Substitutions in an antibody Fv against catechol 2,3-dioxygenase

The target is catechol 2,3-dioxygenase from Paenibacillus, an enzyme that opens the aromatic ring of catechol. Its sequence, which may cover just one domain, is: MTQTLTGIDHVQLPVSNLEQSIEWYGKMFGCTLLDNYGECAMLKLENGPNLMLWQSNDYSSAHFDKDGETMPVIFFRSNEIDLLARRLEEEQVRIVSFDDGGFAKFLKFYDINDNFIGVLQLAEA

The site spans an acidic stretch of helix and the strands and loops beside it. The binder is an antibody Fv, whose starting heavy-chain and light-chain sequences are: VH: QITLKESGPTLVKPTQTLTLTCTFSGFSLDEPFVSVSWIRQPPGKALEWLALIIRSGKKHNNPSLKSRLTVTKDTSKNQVVLTMTNMDPVDTATYYCARSKNSIYFDYWGQGTLVTVSS VL: DIQMTQSPSSLSTSVGDRVTITCRASQGVFRALAWYQQKPGKAPKLLIYEASTLQSGVASRFSGSGSGTDFTFTISSLQPEDVATYFCQQYYNLPYTFGQGTKLEIK

Co-folded model of the target and the binder:
């Protein structure tokens, strides 16, 4: 079977204020701005596909529902999840949970655009 | 079982300073993502959020009142204290303390204390 | 400040009826919206958060929907104990603000 997809090129998130969201993602996550195209912007993480933020006025957000539970579409990897959790607390970010499952820590929260974000950090081997 | 209770004077004269204490049990401000807020309700009117404090000691005040409000905590006593200066008859209201966890909606409330500002 | 406007301001209906209350925000608040019930002389009671999530221990006849600026609170079948004032609260931006309330009575 020929594999016709070879990778994830980027992930897209809607935002209600593009410039504010670029600043927030930089402050909270350390994302680097690659390019600003006016109605969308590309942000770079240390590894993996880039993030594209799209200006939208619809108040839509990235999430899905599973049996009445809201679920994140994206899980980011982190090596500094405890630092991220502290930043979220200090800024009164709407968080859902911060759990330690032994094999990983899991942090779920809403960004300033109501995108439901998951973050995990694997335990050291 | 989580409970909160407001205590302090019920009658205050104009220009005096109001001090209210919220004493709570069943949770601690040492818990992450927990905050305690002060909220008031004038008779027959809408609720108005006044201020909050979190475990780091960081606080936010309603901008319309920020120069008059001070919020402090004593985590070992499970207490949060509201101080409000220069009281005026328009400040007559029931004052509540309330808990939030994770986001700033209030899942547990005190019974409230009516504070009347009158000469 | 984000203003929260409720409609209607009061409502009188019969036991068993469906009740609908709306809340409109002056700016988008996404799903950062809660609904409370307050009986005379009592503290508010949280019913719904995140626009549609039922608080633990709250009866299933209560529900909420909406996002952005327009929100709806529904009681599917009114019970005598539901006589109260109901109001919304946004928690998207400081200062956190409440609707003026809807007084619900049984005729």
């Amino acid at each position: 079977m020929t594999q016709t997809l070879t990778g994830i090129d980027h992930v897209q998130l809607p935002v209600s204020n593009l410039e504010q969201s670029i600043e927030w993602y930089g402050k909270m996550f350390g994302c680097t701005l690659l390019d600003n195209y006016g109605e969308c912007a590309m942000l770079k993480l240390e590894n993996g596909p880039n993030l594209m933020l799209w200006q939208s006025n619809d108040y839509s957000s990235a999430h899905f529902d599973k049996d009445g539970e809201t679920m994140p579409v994206i899980f980011f990897r982190s090596n500094e999840i405890d630092l991220l959790a502290r930043r979220l607390e200090e800024e009164q970010v709407r968080i859902v949970s911060f759990d330690d499952g032994g094999f990983a820590k899991f942090l779920k929260f809403y960004d300033i655009n109501d995108n439901f974000i998951g973050v995990l950090q694997l335990a050291e081997a | 079982q989580i409970t909160l209770k407001e205590s302090g004077p019920t009658l205050v004269k104009p220009t005096q300073t109001l001090t209210l204490t919220c004493t709570f049990s069943g949770f601690s401000l040492d818990e992450p993502f927990v905050s305690v807020s002060w909220i008031r309700q004038p008779p027959g009117k809408a609720l108005e959020w006044l201020a909050l404090i979190i475990r780091s000691g960081k606080k936010h005040n309603n901008p319309s009142l920020k120069s008059r409000l001070t919020v402090t905590k004593d985590t070992s006593k499970n207490q949060v204290v509201l101080t409000m200066t220069n009281m005026d008859p328009v400040d007559t209201a029931t004052y509540y303390c309330a808990r939030s966890k994770n986001s700033i909606y209030f899942d547990y409330w005190g019974q409230g204390t009516l504070v009347t500002v009158s000469s | 400040d984000i203003q929260m406007t409720q409609s209607p301001s009061s409502l009188s209906t019969s036991v068993g009826d469906r009740v609908t209350i709306t809340c409109r925000a002056s700016q988008g608040v996404f799903r950062a919206l809660a609904w409370y019930q307050q009986k005379p002389g009592k503290a508010p009671k949280l019913l719904i958060y995140e626009a549609s999530t039922l608080q633990s221990g709250v009866a299933s006849r209560f529900s909420g929907s909406g996002s952005g600026t327009d929100f709806t609170f529904t009681i599917s079948s009114l019970q005598p104990e539901d006589v109260a004032t109901y109001f919304c609260q946004q928690y998207y931006n400081l200062p956190y603000t409440f609707g003026q309330g809807t007084k619900l009575e049984i005729k």

Residues are numbered sequentially along each chain, not by an antibody convention. All structures and outcomes here are computed rather than measured, so every effect on binding is a prediction.

In the starting model, heavy-chain Phe33 lies against target Ala85, Glu89, Ile95 and Phe98, while CDR-H2 meets target Glu89 and Glu90. Heavy-chain Asn102 hydrogen-bonds to the backbone of target Ile95 and Val96, and the light chain reaches target Tyr59, Arg94 and Asp114. Each variant is built on the current lead, initially this design, and compared with it.

The first variant combines heavy-chain p.Phe33Gln with light-chain p.Phe30Asp. Predicted binding is greatly reduced. The Fv cannot be placed reliably, so only the old contacts offer clues. Glutamine removes a ring from a largely hydrophobic patch, and aspartate puts a negative charge where a ring lay against target Tyr59, Asn113 and the acidic Asp114. Either could be responsible.

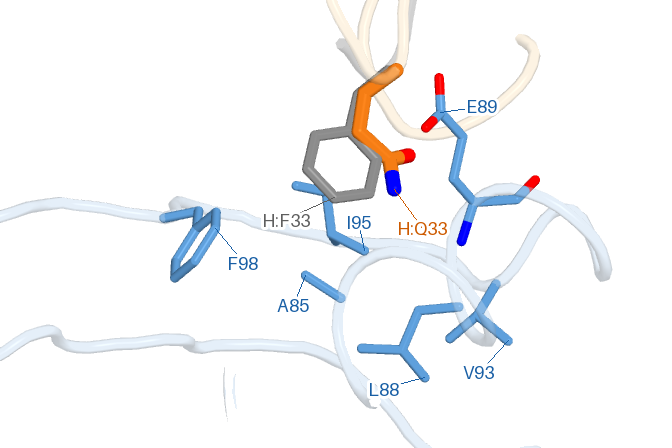
Heavy-chain p.Phe33Gln is laid onto the earlier pose near target Ala85, Glu89, Ile95 and Phe98, with the old side chain gray, the new one orange and target residues blue. These views use one predicted model apiece and draw its polar contacts as dashes; some don't hold up in repeat predictions, and the text doesn't count them.

With light-chain p.Gln55Glu, in CDR-L2, predicted binding is essentially unchanged. Neither side chain keeps any contact with the target, so the added charge probably has little to act on. Elsewhere, light-chain Gly28 loses its backbone hydrogen bond to target Tyr59 at no evident cost. The substitution is not kept.

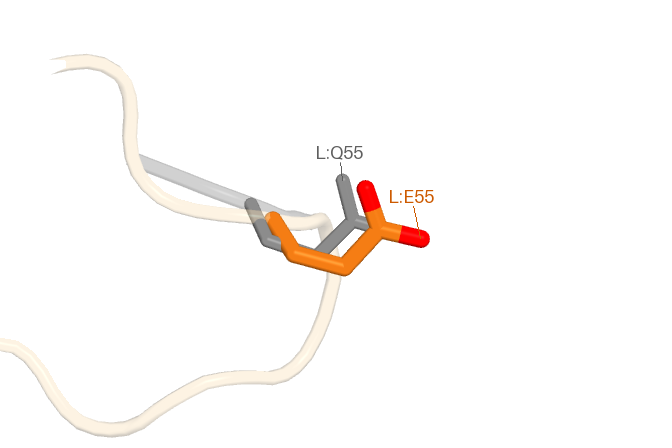
Light-chain p.Gln55Glu is shown with no target residue near enough to draw.

Heavy-chain p.Lys58His, in CDR-H2, is expected to give a weaker binder. Lysine rests against target Glu90 and hydrogen-bonds to its backbone; histidine keeps only the packing, perhaps because it is shorter. Heavy-chain Ser56 also loses its bond to that glutamate, and new contacts elsewhere apparently do not compensate. The starting design remains the current lead.

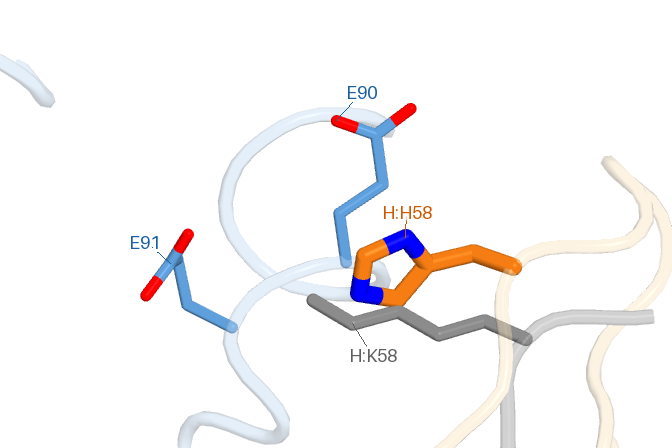
Heavy-chain p.Lys58His is shown beside target Glu90 and Glu91.

Light-chain p.Phe30Arg, in CDR-L1, leaves predicted binding about the same. Arginine gives up the ring's packing against target Tyr59 and Asn113, but hydrogen-bonds to the Tyr59 backbone and forms a salt bridge with target Asp114. Heavy-chain contacts show both gains and losses. The exchange seems roughly even, and arginine is not carried forward.

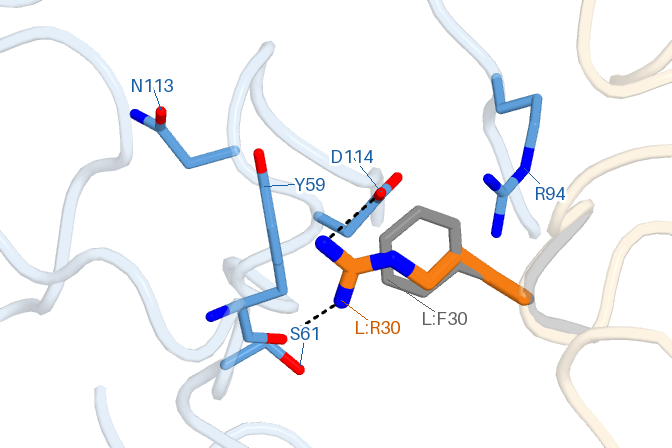
Light-chain p.Phe30Arg appears near target Tyr59, Asn113 and Asp114, with the old binder laid onto the new pose.

When heavy-chain p.Ile54Gln and p.Asn102Ile are made together, the modelled interface deteriorates sharply. No dependable binding arrangement emerges. The first substitution puts a polar group where isoleucine packed against target Glu89 and Glu90. The second, in CDR-H3, removes the amide that bonded to the backbone of target Val96. Their effects cannot be separated, and both are discarded.

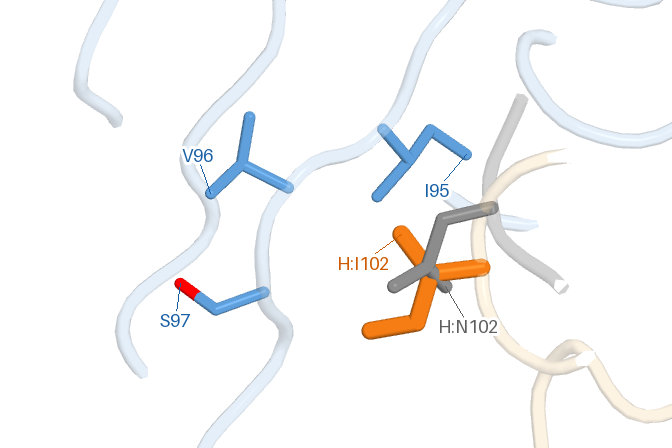
Heavy-chain p.Asn102Ile is shown with target Ile95, Val96 and Ser97.

A variant pairing heavy-chain p.Asn102Val with light-chain p.Tyr92Ile is far inferior by the score. Its position on the target is again uncertain. Both original side chains hydrogen-bond to target backbone, the asparagine at Val96 and the tyrosine at Ile112. Hydrocarbon side chains cannot do this, which plausibly explains the result without showing which loss matters more.

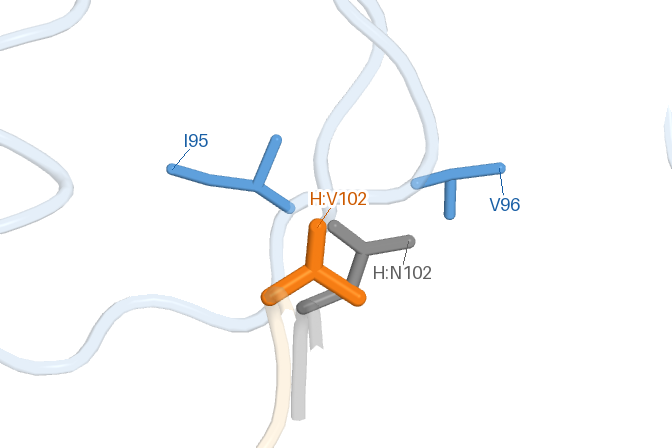
Heavy-chain p.Asn102Val is shown with target Ile95 and Val96.

Heavy-chain p.Phe33Tyr and p.Ser103Thr come next, and this variant is expected to be a much weaker binder. Tyrosine retains most of the phenylalanine's contacts but loses target Ala85. Threonine leaves target Arg94, where serine packed, and only grazes Ile95. Heavy-chain Arg55 and Asn102 lose packing too. A hydroxyl may be unwelcome in the hydrophobic patch, or threonine's branching next to the backbone may disturb CDR-H3. Neither is kept.

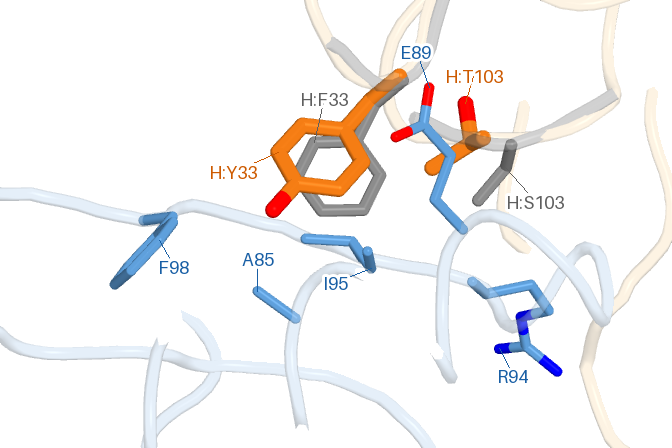
Heavy-chain p.Phe33Tyr and p.Ser103Thr appear among target Ala85, Glu89, Arg94, Ile95 and Phe98.

After light-chain p.Phe30Tyr and p.Thr53Lys, predicted binding is effectively unchanged. Tyrosine preserves the ring's packing against target Tyr59, Asn113 and Asp114 and adds a hydrogen bond to target Ser16. Lysine just brushes target Thr70, where threonine had no lasting contact. An extra hydrogen bond evidently does not guarantee a gain, and the current lead stands.

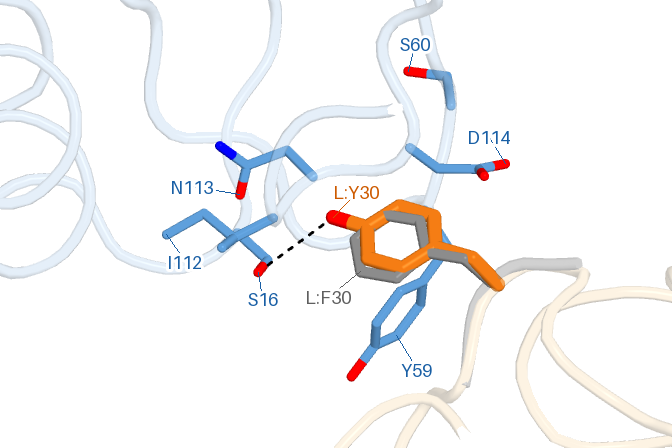
Light-chain p.Phe30Tyr is shown near target Ser16, Tyr59, Asn113 and Asp114.

With light-chain p.Phe30Tyr and p.Ala32Pro, the modelled interface improves. Tyrosine keeps the old packing, extends it to target Ser16, and hydrogen-bonds to both Ser16 and Asn113. Proline touches target Arg94 as alanine did, while light-chain Tyr91 loses that contact and heavy-chain Ile104 gains one with target Gln92. Proline restricts the backbone and may help CDR-L1 seat the tyrosine, although neither substitution is tested alone. Both enter the current lead.

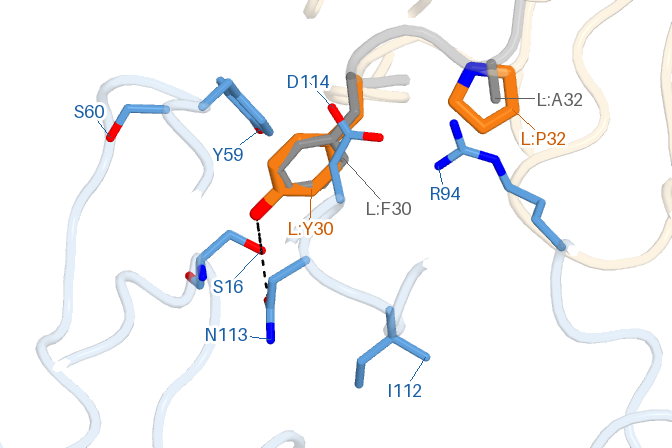
Light-chain p.Phe30Tyr and p.Ala32Pro are shown with target Ser16, Tyr59, Arg94, Asn113 and Asp114.

Combining heavy-chain p.Lys58Tyr with light-chain p.Tyr30Ser greatly reduces predicted binding. The model offers no trustworthy placement. In the current lead, the lysine bonds to the backbone of target Glu90 and also forms a salt bridge with Glu91, which neutral tyrosine cannot supply. Serine is probably too small to cover the surface under the light-chain ring. Either loss could matter, and the pair is dropped.

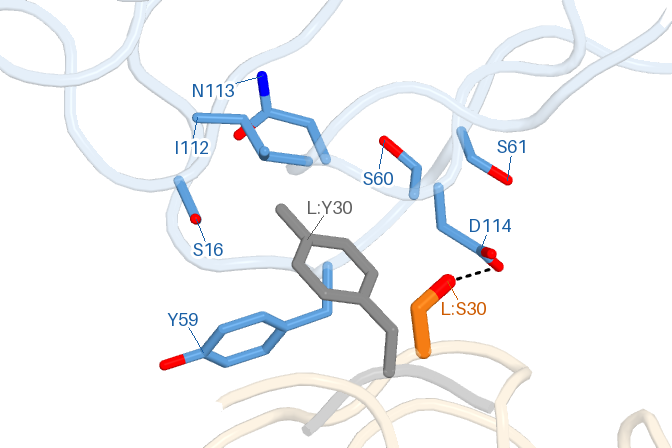
Light-chain p.Tyr30Ser is shown near target Ser16, Tyr59, Asn113 and Asp114.

The variant carrying heavy-chain p.His60Arg, in CDR-H2, is superior by the score. Histidine hydrogen-bonds to target Gln92. Arginine retains that bond, adds one to the backbone of target Glu90 and forms a salt bridge with Glu91. Its length and positive charge appear to suit this acidic end of the helix, and it joins the current lead.

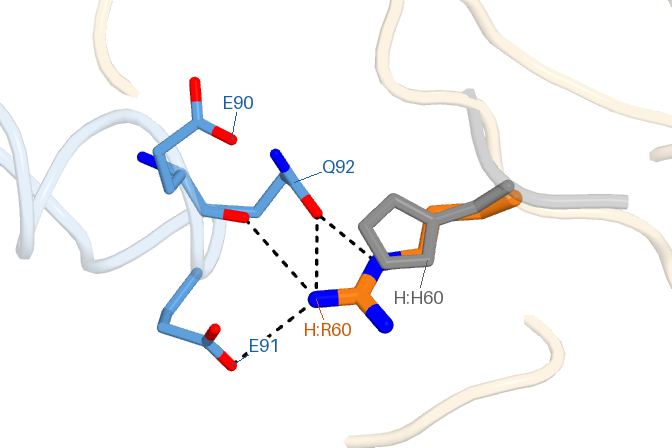
Heavy-chain p.His60Arg is shown beside target Glu90, Glu91 and Gln92.

With heavy-chain p.Ile54Leu, predicted binding is reduced. Isoleucine lies against both target Glu89 and Glu90, whereas leucine reaches only Glu90. Heavy-chain Lys58 also loses its bond to the Glu90 backbone, and heavy-chain Leu52 parts from target Gln92. Because the two side chains are isomers, shape is the likely cause. Isoleucine stays.

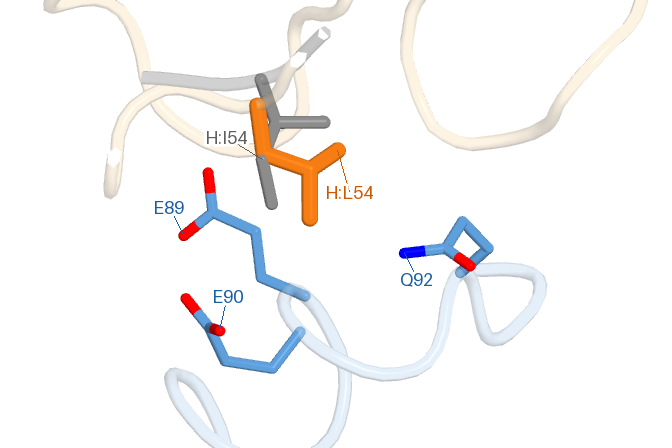
Heavy-chain p.Ile54Leu is shown with target Glu89, Glu90 and Gln92.

Heavy-chain p.Ser103Leu and p.Ile104Leu, neighbours in CDR-H3, are expected to make a stronger binder. In the current lead, the serine only skims target Arg94 and Ile95; leucine there packs against target Arg94 and Tyr110. The second leucine keeps isoleucine's contact with target Gln92 and adds Arg94. Arginine has a hydrocarbon stem that nonpolar groups can cover, and the added packing seems to outweigh two lost contacts, heavy-chain Arg60 with target Gln92 and heavy-chain Asn102 packing with target Ile95. The pair is carried forward, with the credit undivided.

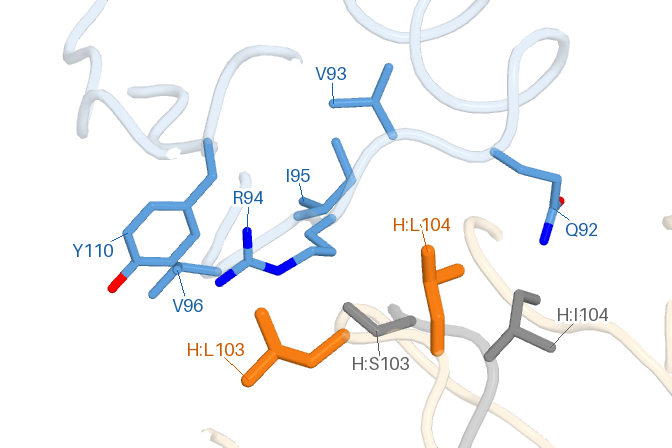
Heavy-chain p.Ser103Leu and p.Ile104Leu appear with target Gln92, Arg94, Ile95 and Tyr110.

Heavy-chain p.Ile54Leu together with light-chain p.Pro32Ala is inferior by the score. Leucine again misses target Glu89, and heavy-chain Lys58 again loses its backbone bond. Alanine still touches target Arg94, but light-chain Tyr30 no longer packs against target Ser16, which fits a positioning role for proline. Since the leucine alone was already unfavorable, the cost of alanine remains uncertain. Neither is adopted.

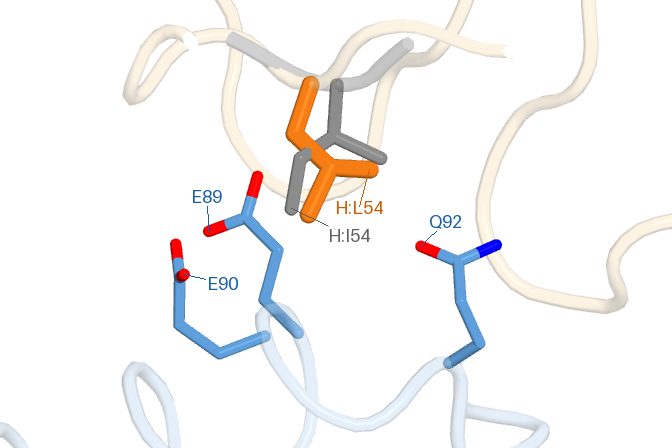
Heavy-chain p.Ile54Leu is drawn beside target Glu89, Glu90 and Gln92.

Light-chain p.Leu94Tyr, in CDR-L3, leaves predicted binding about where it was. Leucine has no persistent target contact, while tyrosine reaches target Gln92, as does heavy-chain Ile54 in this model. The contacts do not explain why this packing brings no gain, and the current lead is retained.

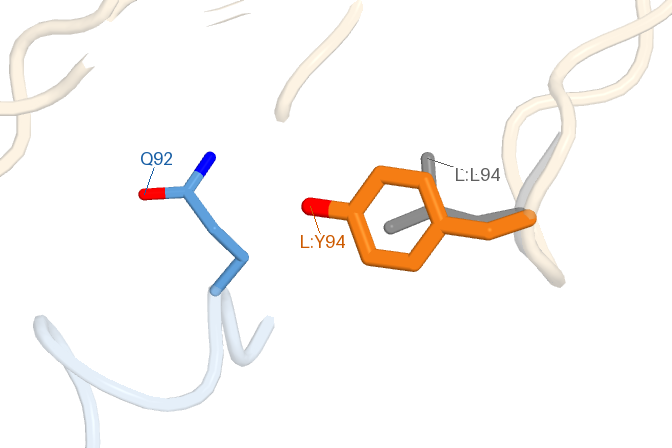
Light-chain p.Leu94Tyr is shown next to target Gln92.

The best design overall carries light-chain p.Phe30Tyr and p.Ala32Pro with heavy-chain p.His60Arg, p.Ser103Leu and p.Ile104Leu. Its predicted binding is greatly improved over the start, and its interface is modelled with confidence. Its sequences are: VH: QITLKESGPTLVKPTQTLTLTCTFSGFSLDEPFVSVSWIRQPPGKALEWLALIIRSGKKRNNPSLKSRLTVTKDTSKNQVVLTMTNMDPVDTATYYCARSKNLLYFDYWGQGTLVTVSS VL: DIQMTQSPSSLSTSVGDRVTITCRASQGVYRPLAWYQQKPGKAPKLLIYEASTLQSGVASRFSGSGSGTDFTFTISSLQPEDVATYFCQQYYNLPYTFGQGTKLEIK

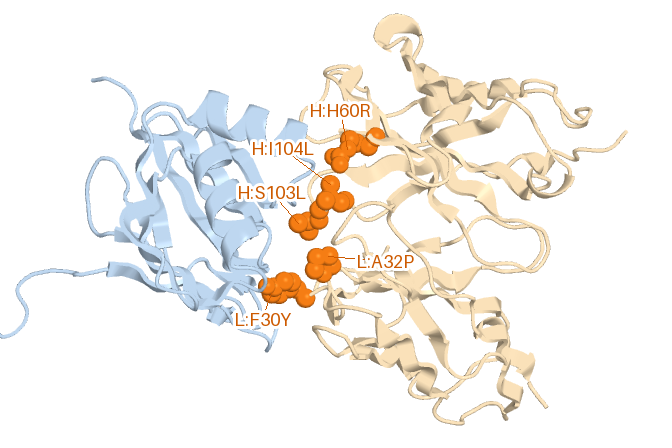
The whole final complex shows the target in pale blue and the binder in pale orange, with side chains that differ from the start as orange spheres.

For this target, the predictions favor long, positively charged side chains facing its Glu89, Glu90 and Glu91. Heavy-chain Arg55 and Lys58 fill that role; Arg60 helps when introduced, although it is not among the final model's steady contacts. Beside them, heavy-chain position 54 prefers isoleucine to leucine. The models also favor keeping heavy-chain Phe33 against target Ile95 and Phe98, and side chains that can bond to target backbone at heavy-chain Asn102 and light-chain Tyr92, though that evidence comes from paired substitutions.

Around target Arg94, the favored arrangement is nonpolar packing from heavy-chain Leu103 and Leu104 and light-chain Pro32, with a salt bridge from light-chain Glu50. Light-chain position 30 appears to need a large side chain: phenylalanine and arginine serve about equally, and tyrosine does best alongside Pro32. The predictions argue against combinations that make this position small or acidic, add polarity at heavy-chain position 33, or make heavy-chain position 102 hydrophobic.